# A nanobody against bacterial YbeY

A helix-borne tryptophan, flanked by histidines and glutamates, marks this site on the bacterial endoribonuclease YbeY. All structures and binding effects here are computed, not measured.

Target: MEITIKNNQRLMRVNQRRVKQILKRSLQYLKDSGKLDSLFVAHYLLLEISVFFVNDRKMRELNLQYREKDKTTDVLSFPQIAFSNKRQASGIKVQSSKLKKRLSAFSLQAFDSRRMMLLGDIVINIPQAKRQAKEHGFTFYEEVAWLLIHGLLHLLGYDHEKNKYQAKKMREMEKQLLSCFKS

Starting nanobody: QVQLVESGGGSVQAGGSLRLSCAASGSTFIIINMGWYRQAPGKQRELVAAINIFGRADYADFVKGRFTISRDNAKNTVYLQMNSLKPEDTAVYYCKADERESATNPEIYPYWGQGTQVTVSS

The predicted pose of the binder on its target:
């Protein structure tokens, strides 16, 4: 399993080992609890995730281009794996090639390996995460943990925007994963 | 709508212990923070202890290690173990919960319980 991190912001230093640990522990929990799709279990050692740290301006550009929303946000997820019809993730087929092109400065070749199973990309707005952490009474890494879990679940085919039932399923999974991380 | 039901209040002699419980029902989102506030007659409501979904707790200075907050995320329930109680701990204790819709929505929705009386006699 490989987690690649690229930093394109200067507001603060982000401990990349902690970010990788959050994602690895989340995937391990899902696998051990029988909640990870059999496709991902079969390729578990070959899974790859890309994480990009960006600022408000870059996030606004991405959000406008891919979500048609001219505002910044805290996290965007770009699934690269096509799922079966009953597990289709939002945005999965459109974003893989376009995201690679838009993020080429971050290391495009590291994400396009047939031997590695790239789940997709998680883009985190670090300035926004810092502001949100303060508003929530969280530490910075508690806020980042939630954003990473949210992004990871999207890469795995969860979709909170489809209907109330799927939104509840995703929230229940988020709650379980958040409970795995003691501060 | 989230509803908070407190229990475990009552009367106790100084030096005694009580355990408060508060269960949240009706949540459709994620309860990120839970906590206890208290209000004595003629005083402002003040924080006693709070705990976030990650299990990190914050205590008011007057607690001085006498109280312990914990939560059960699966049950949306928060607990306050109160030891070495003093007459000045006499107050109505209110449960508070903060609900957040999603990781991508910054809005927090606060909810309050109706309160439970704690009376500590000399």
């Amino acid at each position: 399993m490989e987690i690649t991190i690229k930093n394109n912001q200067r507001l603060m230093r982000v401990n990349q080992r902690r970010v990788k640990q959050i994602l690895k522990r989340s995937l391990q929990y899902l696998k051990d609890s029988g909640k990870l799709d059999s496709l991902f279990v079969a390729h578990y050692l070959l899974l790859e995730i890309s994480v990009f740290f960006v600022n408000d301006r870059k996030m606004r550009e991405l959000n406008l281009q891919y979500r048609e929303k001219d505002k910044t946000t805290d996290v965007l997820s770009f699934p690269q794996i096509a799922f079966s019809n009953k597990r289709q993730a939002s945005g999965i087929k459109v974003q893989s090639s376009k995201l690679k092109k838009r993020l080429s400065a971050f290391s495009l070749q590291a994400f396009d390996s047939r031997r590695m199973m790239l789940l997709g990309d998680i883009v985190i707005n670090i300035p926004q995460a810092k502001r949100q952490a303060k508003e929530h009474g969280f530490t910075f890494y508690e806020e980042v943990a939630w954003l990473l879990i949210h992004g990871l679940l999207h890469l795995l085919g969860y979709d909170h925007e489809k209907n109330k039932y799927q939104a509840k399923k995703m929230r229940e999974m988020e709650k379980q994963l958040l409970s795995c991380f003691k501060s | 709508q989230v509803q908070l039901v407190e229990s475990g209040g009552g009367s106790v002699q100084a030096g005694g212990s009580l355990r408060l419980s508060c269960a949240a029902s009706g949540s459709t989102f994620i309860i990120i923070n839970m906590g206890w506030y208290r209000q004595a007659p003629g005083k402002q409501r003040e924080l006693v202890a709070a705990i976030n979904i990650f299990g990190r707790a914050d205590y008011a200075d007057f607690v001085k290690g006498r109280f312990t907050i914990s939560r059960d995320n699966a049950k949306n329930t928060v607990y306050l173990q109160m030891n070495s109680l003093k007459p000045e701990d006499t107050a109505v204790y209110y449960c508070k919960a903060d609900e957040r819709e999603s990781a991508t929505n910054p809005e927090i929705y606060p909810y309050w319980g109706q309160g439970t009386q704690v009376t500590v006699s000399s």

Numbering is sequential along each chain, not by an antibody scheme. Every mutation is in the binder, made on the best design so far and compared with it.

## CDR3 and its neighbours

Q: Binder A103, in CDR3, rests on target W146 and H150. How should A103→G rank in predicted binding?

A: Above the starting design, so it is carried forward. G103 only grazes target H150 and H160, but binder N105 gains a backbone hydrogen bond to target D74. Glycine may let the loop settle differently.

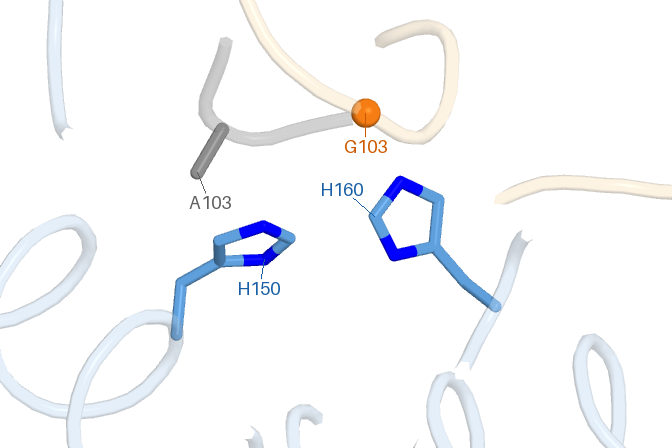
A103→G near target H150 and H160, with the old binder overlaid on the new pose, the old side chain gray, the new residue orange and target residues blue. These views use one predicted model apiece and draw its polar contacts as dashes; some don't hold up in repeat predictions, and the text doesn't count them.

Q: G55 in CDR2 brushes target S183, and P106 in CDR3 lies against target Q132. What is the net effect of G55→L/P106→E?

A: A predicted loss. L55 finds no lasting contact. E106 hydrogen-bonds to target Q128 but nears the like charge of target E135. Either mutation could be responsible.

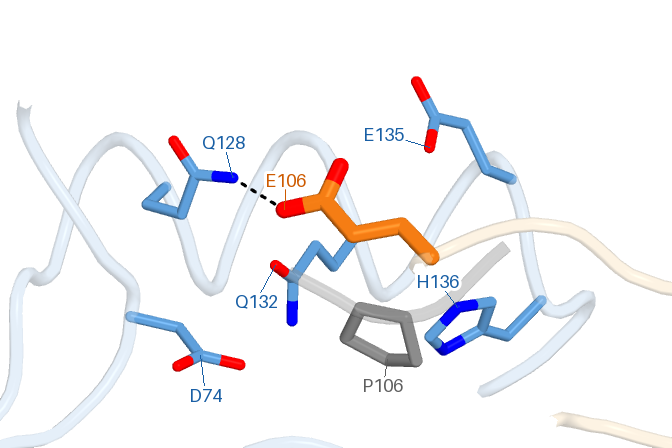
P106→E among target Q128, Q132 and E135.

Q: N33 in CDR1 hydrogen-bonds to target H136's backbone, and T104 in CDR3 to target T73. Should I prioritize N33→S/T104→Y?

A: There is no particular reason, as predicted binding is about unchanged. S33 loses steady contact, while Y104 reaches target R67, V75 and H160. A loss and a gain may cancel.

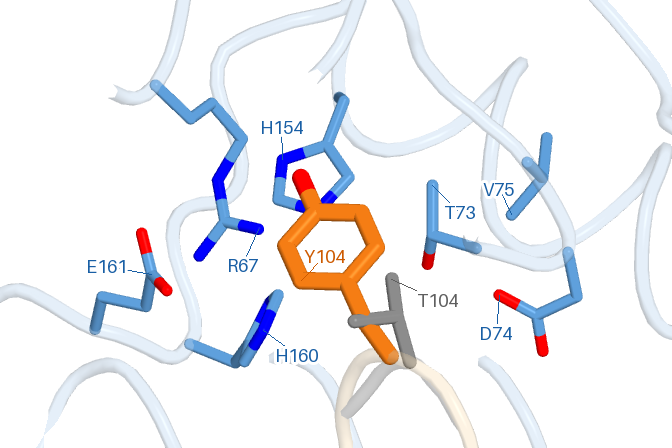
T104→Y with target R67, T73, V75 and H160.

## Around target H136 and W146

Q: R100 in CDR3 lies on target H136 and W146, hydrogen-bonds to the histidine and forms a salt bridge with target E143. Does R100→N retain less affinity?

A: Yes, by prediction. Asparagine keeps the hydrogen bond and tryptophan contact but loses the salt bridge. It probably lacks the reach and charge that suit this acidic spot.

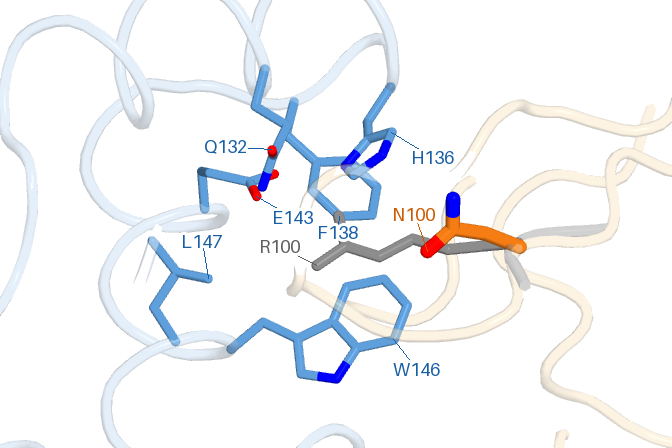
R100→N beside target H136, E143 and W146.

Q: How does N33→D, at the binder residue bonded to target H136's backbone, compare in affinity?

A: It is predicted to fall short. D33 makes no stable contact. If the bond needs a donor, asparagine's amide supplies one and aspartate's carboxylate cannot.

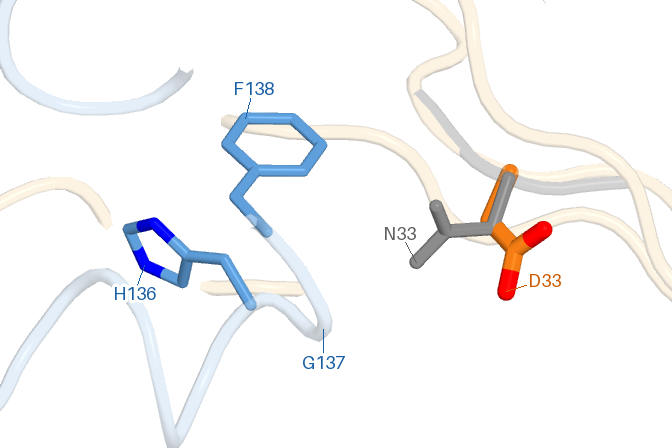
N33→D near target H136, G137 and F138.

Q: Binder P106 sits against target Q132. Where should P106→I rank?

A: Far below the best design so far in predicted binding. I106 merely skims target E135, and binder N105 loses its bond to target D74. Proline's ring may help shape the loop.

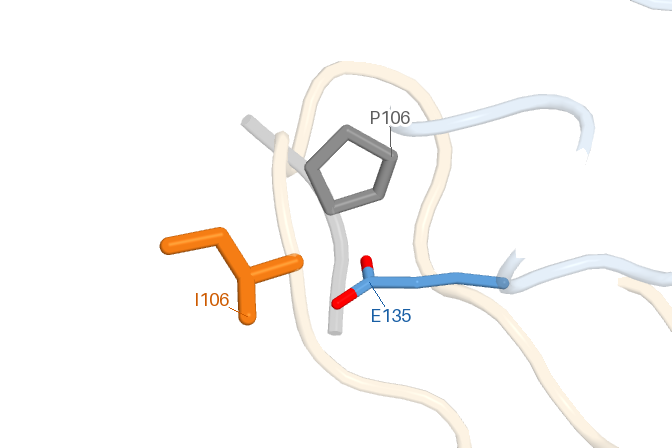
P106→I near target E135, with the old binder overlaid on the new pose.

Q: Binder G103 grazes target H150 and H160, and T104 bonds to target T73. What is the net effect of G103→L/T104→K?

A: A loss in modelled binding. L103 nestles against target W146, L147 and H150, while K104 gives up the hydrogen bond and just brushes target D74. The added hydrophobic contact does not rescue the pair.

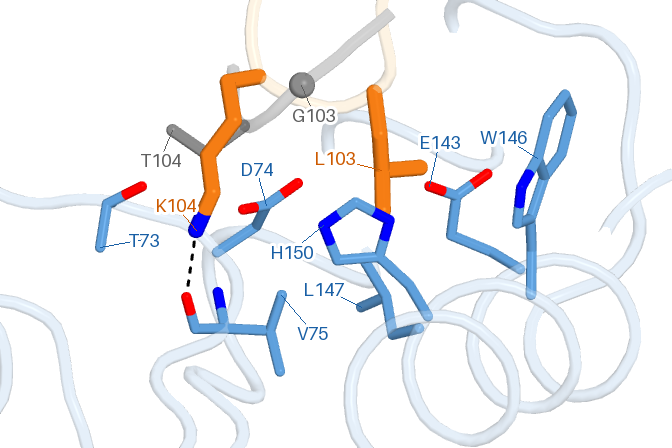
G103→L/T104→K with target T73, D74, W146, L147 and H150.

Q: Binder R100 spans target H136, E143 and W146. Should I prioritize R100→V?

A: No, binding is expected to fall. Valine keeps only the tryptophan contact. As with asparagine, a short, neutral side chain seems insufficient.

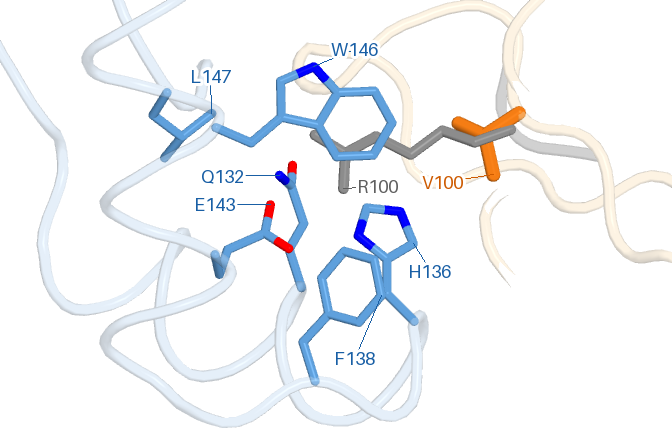
R100→V beside target H136, E143 and W146.

## Across the three loops

Q: F54 in CDR2 nests among target F138, E142, L178 and F181, while G103 lightly touches target H150 and H160. Does F54→H/G103→V retain less affinity?

A: Yes, far less is predicted. H54 hydrogen-bonds to the target backbone but no longer packs against either phenylalanine. V103 meets target W146, L147 and H150. A polar ring may suit the greasy pocket poorly, though valine could share the blame.

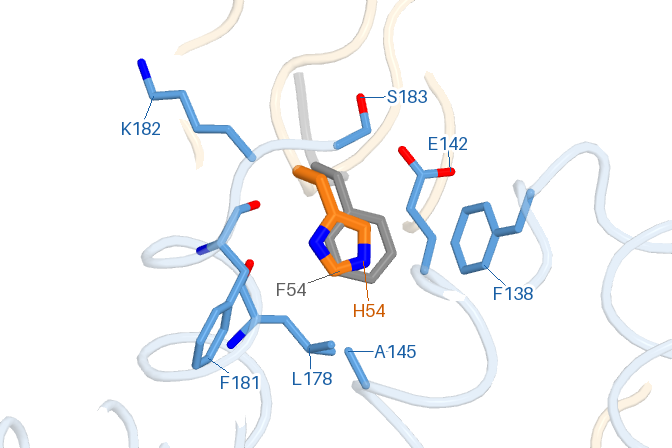
F54→H among target F138, E142, L178 and F181.

Q: Binder R100 engages target H136, E143 and W146, and T104 bonds to target T73. How does R100→K/T104→D compare?

A: It closely matches the best design so far in predicted affinity and is not adopted. K100 lies on target H136 and W146 without the hydrogen bond or salt bridge, and D104 keeps the bond to target T73. Length and positive charge may suffice at 100, unless aspartate is compensating.

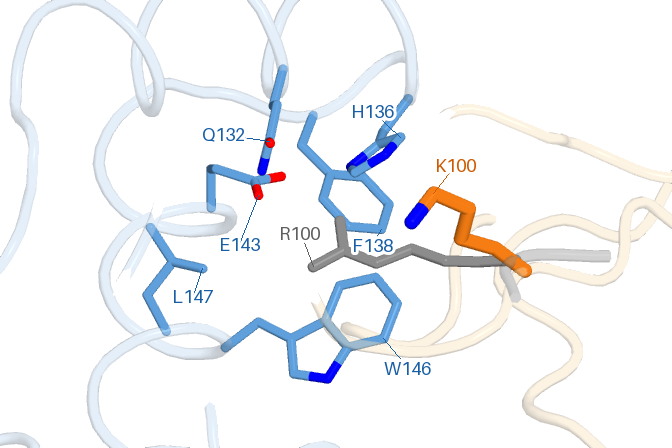
R100→K beside target H136, E143 and W146.

Q: F29 in CDR1 makes only glancing contact with target R171. How should F29→I rank?

A: Lower in predicted binding. I29 just grazes target R171 and K175, so the contacts offer little explanation.

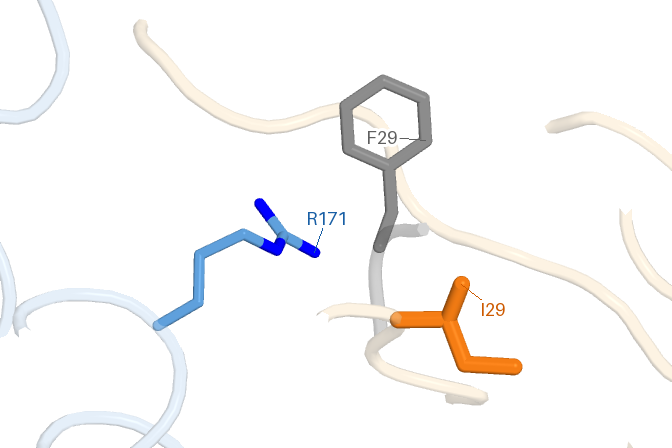
F29→I near target R171.

Q: I32 in CDR1 presses against target F138 and W146. What is the net effect of I32→L?

A: A computed loss. Leucine keeps both contacts and adds target H136, so lost contact at this residue is not the explanation. Isoleucine's branching may fit the aromatic rings better.

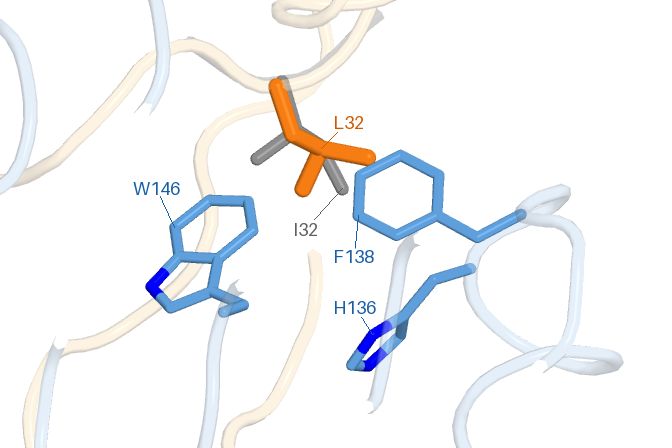
I32→L against target H136, F138 and W146.

## The tip of CDR3

Q: Binder P106 leans on target Q132. Should I prioritize P106→T?

A: No, predicted binding drops. Threonine leaves target Q132 and scarcely reaches target H136. Neither a polar nor a hydrophobic branched residue appears to replace proline's ring.

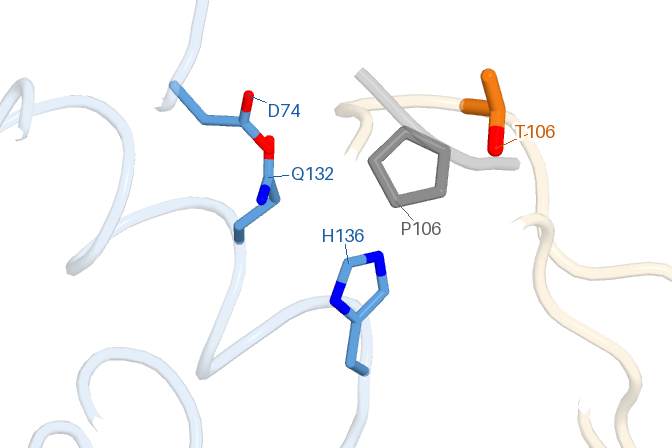
P106→T near target Q132 and H136.

Q: Binder T104 bonds to target T73, and P106 contacts target Q132. Does T104→G/P106→I retain less affinity?

A: Yes, less is predicted. G104 makes only faint contacts, I106 shifts onto target H136, and binder N105 loses its hold on target T73 and D74. The drop is milder than with P106→I alone, perhaps because glycine accommodates the isoleucine.

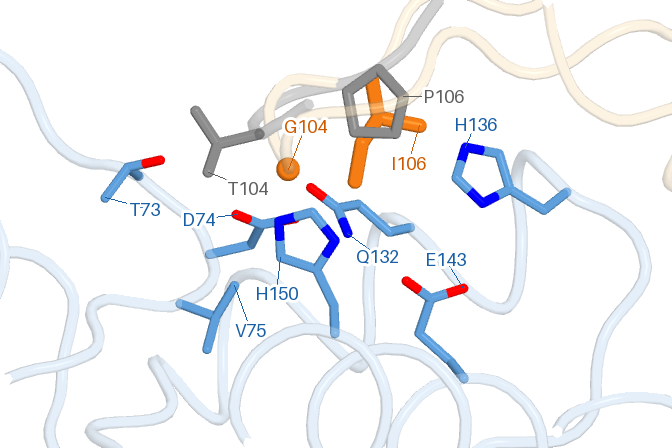
T104→G/P106→I with target T73, D74, Q132 and H136.

Q: S102 in CDR3 brushes target R171, and T104 bonds to target T73. How does S102→D/T104→Y compare?

A: It is predicted to outperform the best design so far, and both mutations join G103. D102 forms a salt bridge with target R171, despite the like charge of nearby target E174. Y104 lies against target R67 and H160. Charge pairing and broader packing are both plausible causes, and neither mutation is tested alone.

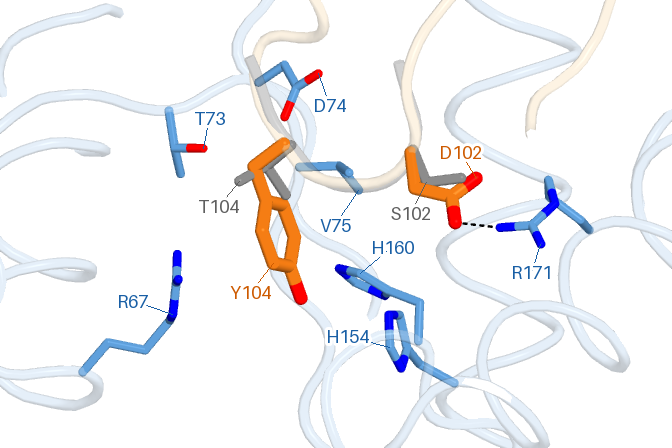
S102→D/T104→Y with target R67, T73, H160 and R171.

## The CDR2 pocket and the face around target Q132

Q: Binder F54 sits among target F138, E142, L178 and F181, with a backbone bond to target S183. Where should F54→V rank?

A: Far lower in predicted binding. The modelled placement is too uncertain to read contacts from. Valine is presumably too small to fill the pocket.

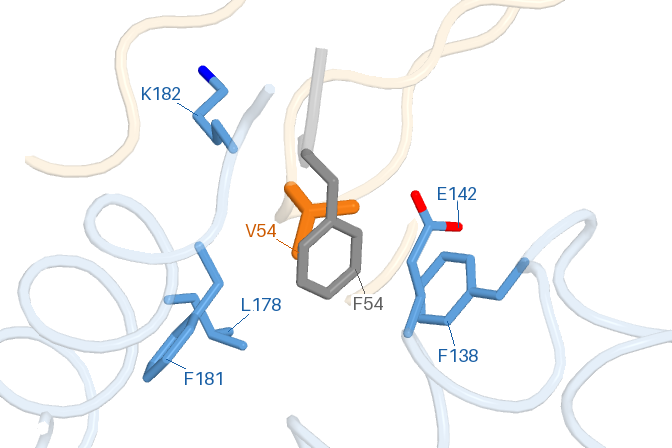
F54→V with target F138, E142, L178 and F181.

Q: Binder Y104 rests on target R67 and H160, while P106 touches target Q132 and makes a backbone bond to target H136. What is the net effect of Y104→G/P106→E?

A: A large predicted loss. G104 loses the tyrosine's contacts, E106 again approaches target E135, and binder N105 lets go of target T72, T73 and D74. Lost packing, repulsion and a looser loop may all contribute.

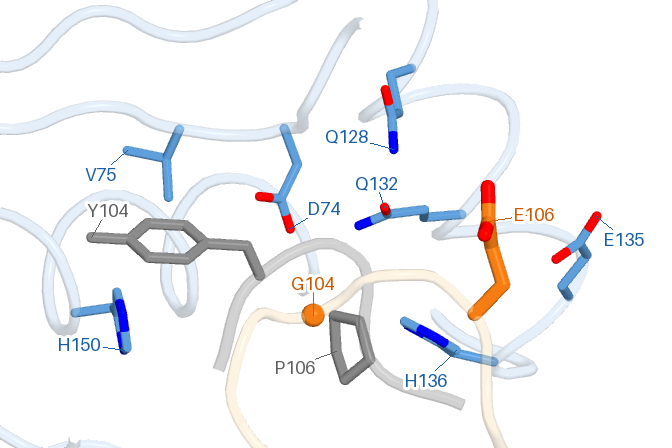
Y104→G/P106→E with target D74, Q132, E135 and H136.

## The whole interface

The best design overall carries S102→D/A103→G/T104→Y. Its predicted binding is far better than the starting nanobody's, with moderate confidence in the modelled interface.

Final nanobody: QVQLVESGGGSVQAGGSLRLSCAASGSTFIIINMGWYRQAPGKQRELVAAINIFGRADYADFVKGRFTISRDNAKNTVYLQMNSLKPEDTAVYYCKADEREDGYNPEIYPYWGQGTQVTVSS

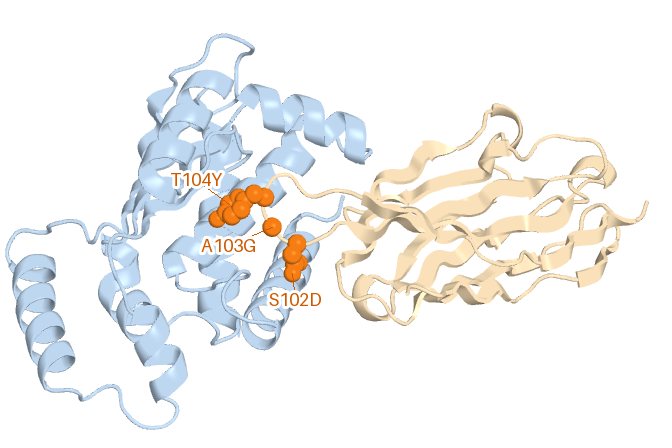
The final complex, with the target pale blue, the binder pale orange and the mutated side chains as orange spheres.

The predictions favor a large, nonpolar aromatic at binder 54 for the pocket of target F138, L178 and F181, and isoleucine at 32 against target F138 and W146. They favor asparagine at 33 for target H136's backbone, and a long, positive side chain at 100 near target H136 and E143. Binder N52 and R56 also engage target E142, though neither is varied.

At the CDR3 tip, the favored pattern is glycine at 103 and proline at 106, together with aspartate at 102 facing target R171 and tyrosine at 104 against target R67 and H160.

The predictions argue against shrinking F54 or R100, replacing P106, putting an acid at 33, or assuming that F29 and I32 accept similar hydrophobic residues. Bulk at 103 and an acid near target E135 also look unfavorable, though both appear only in paired mutations.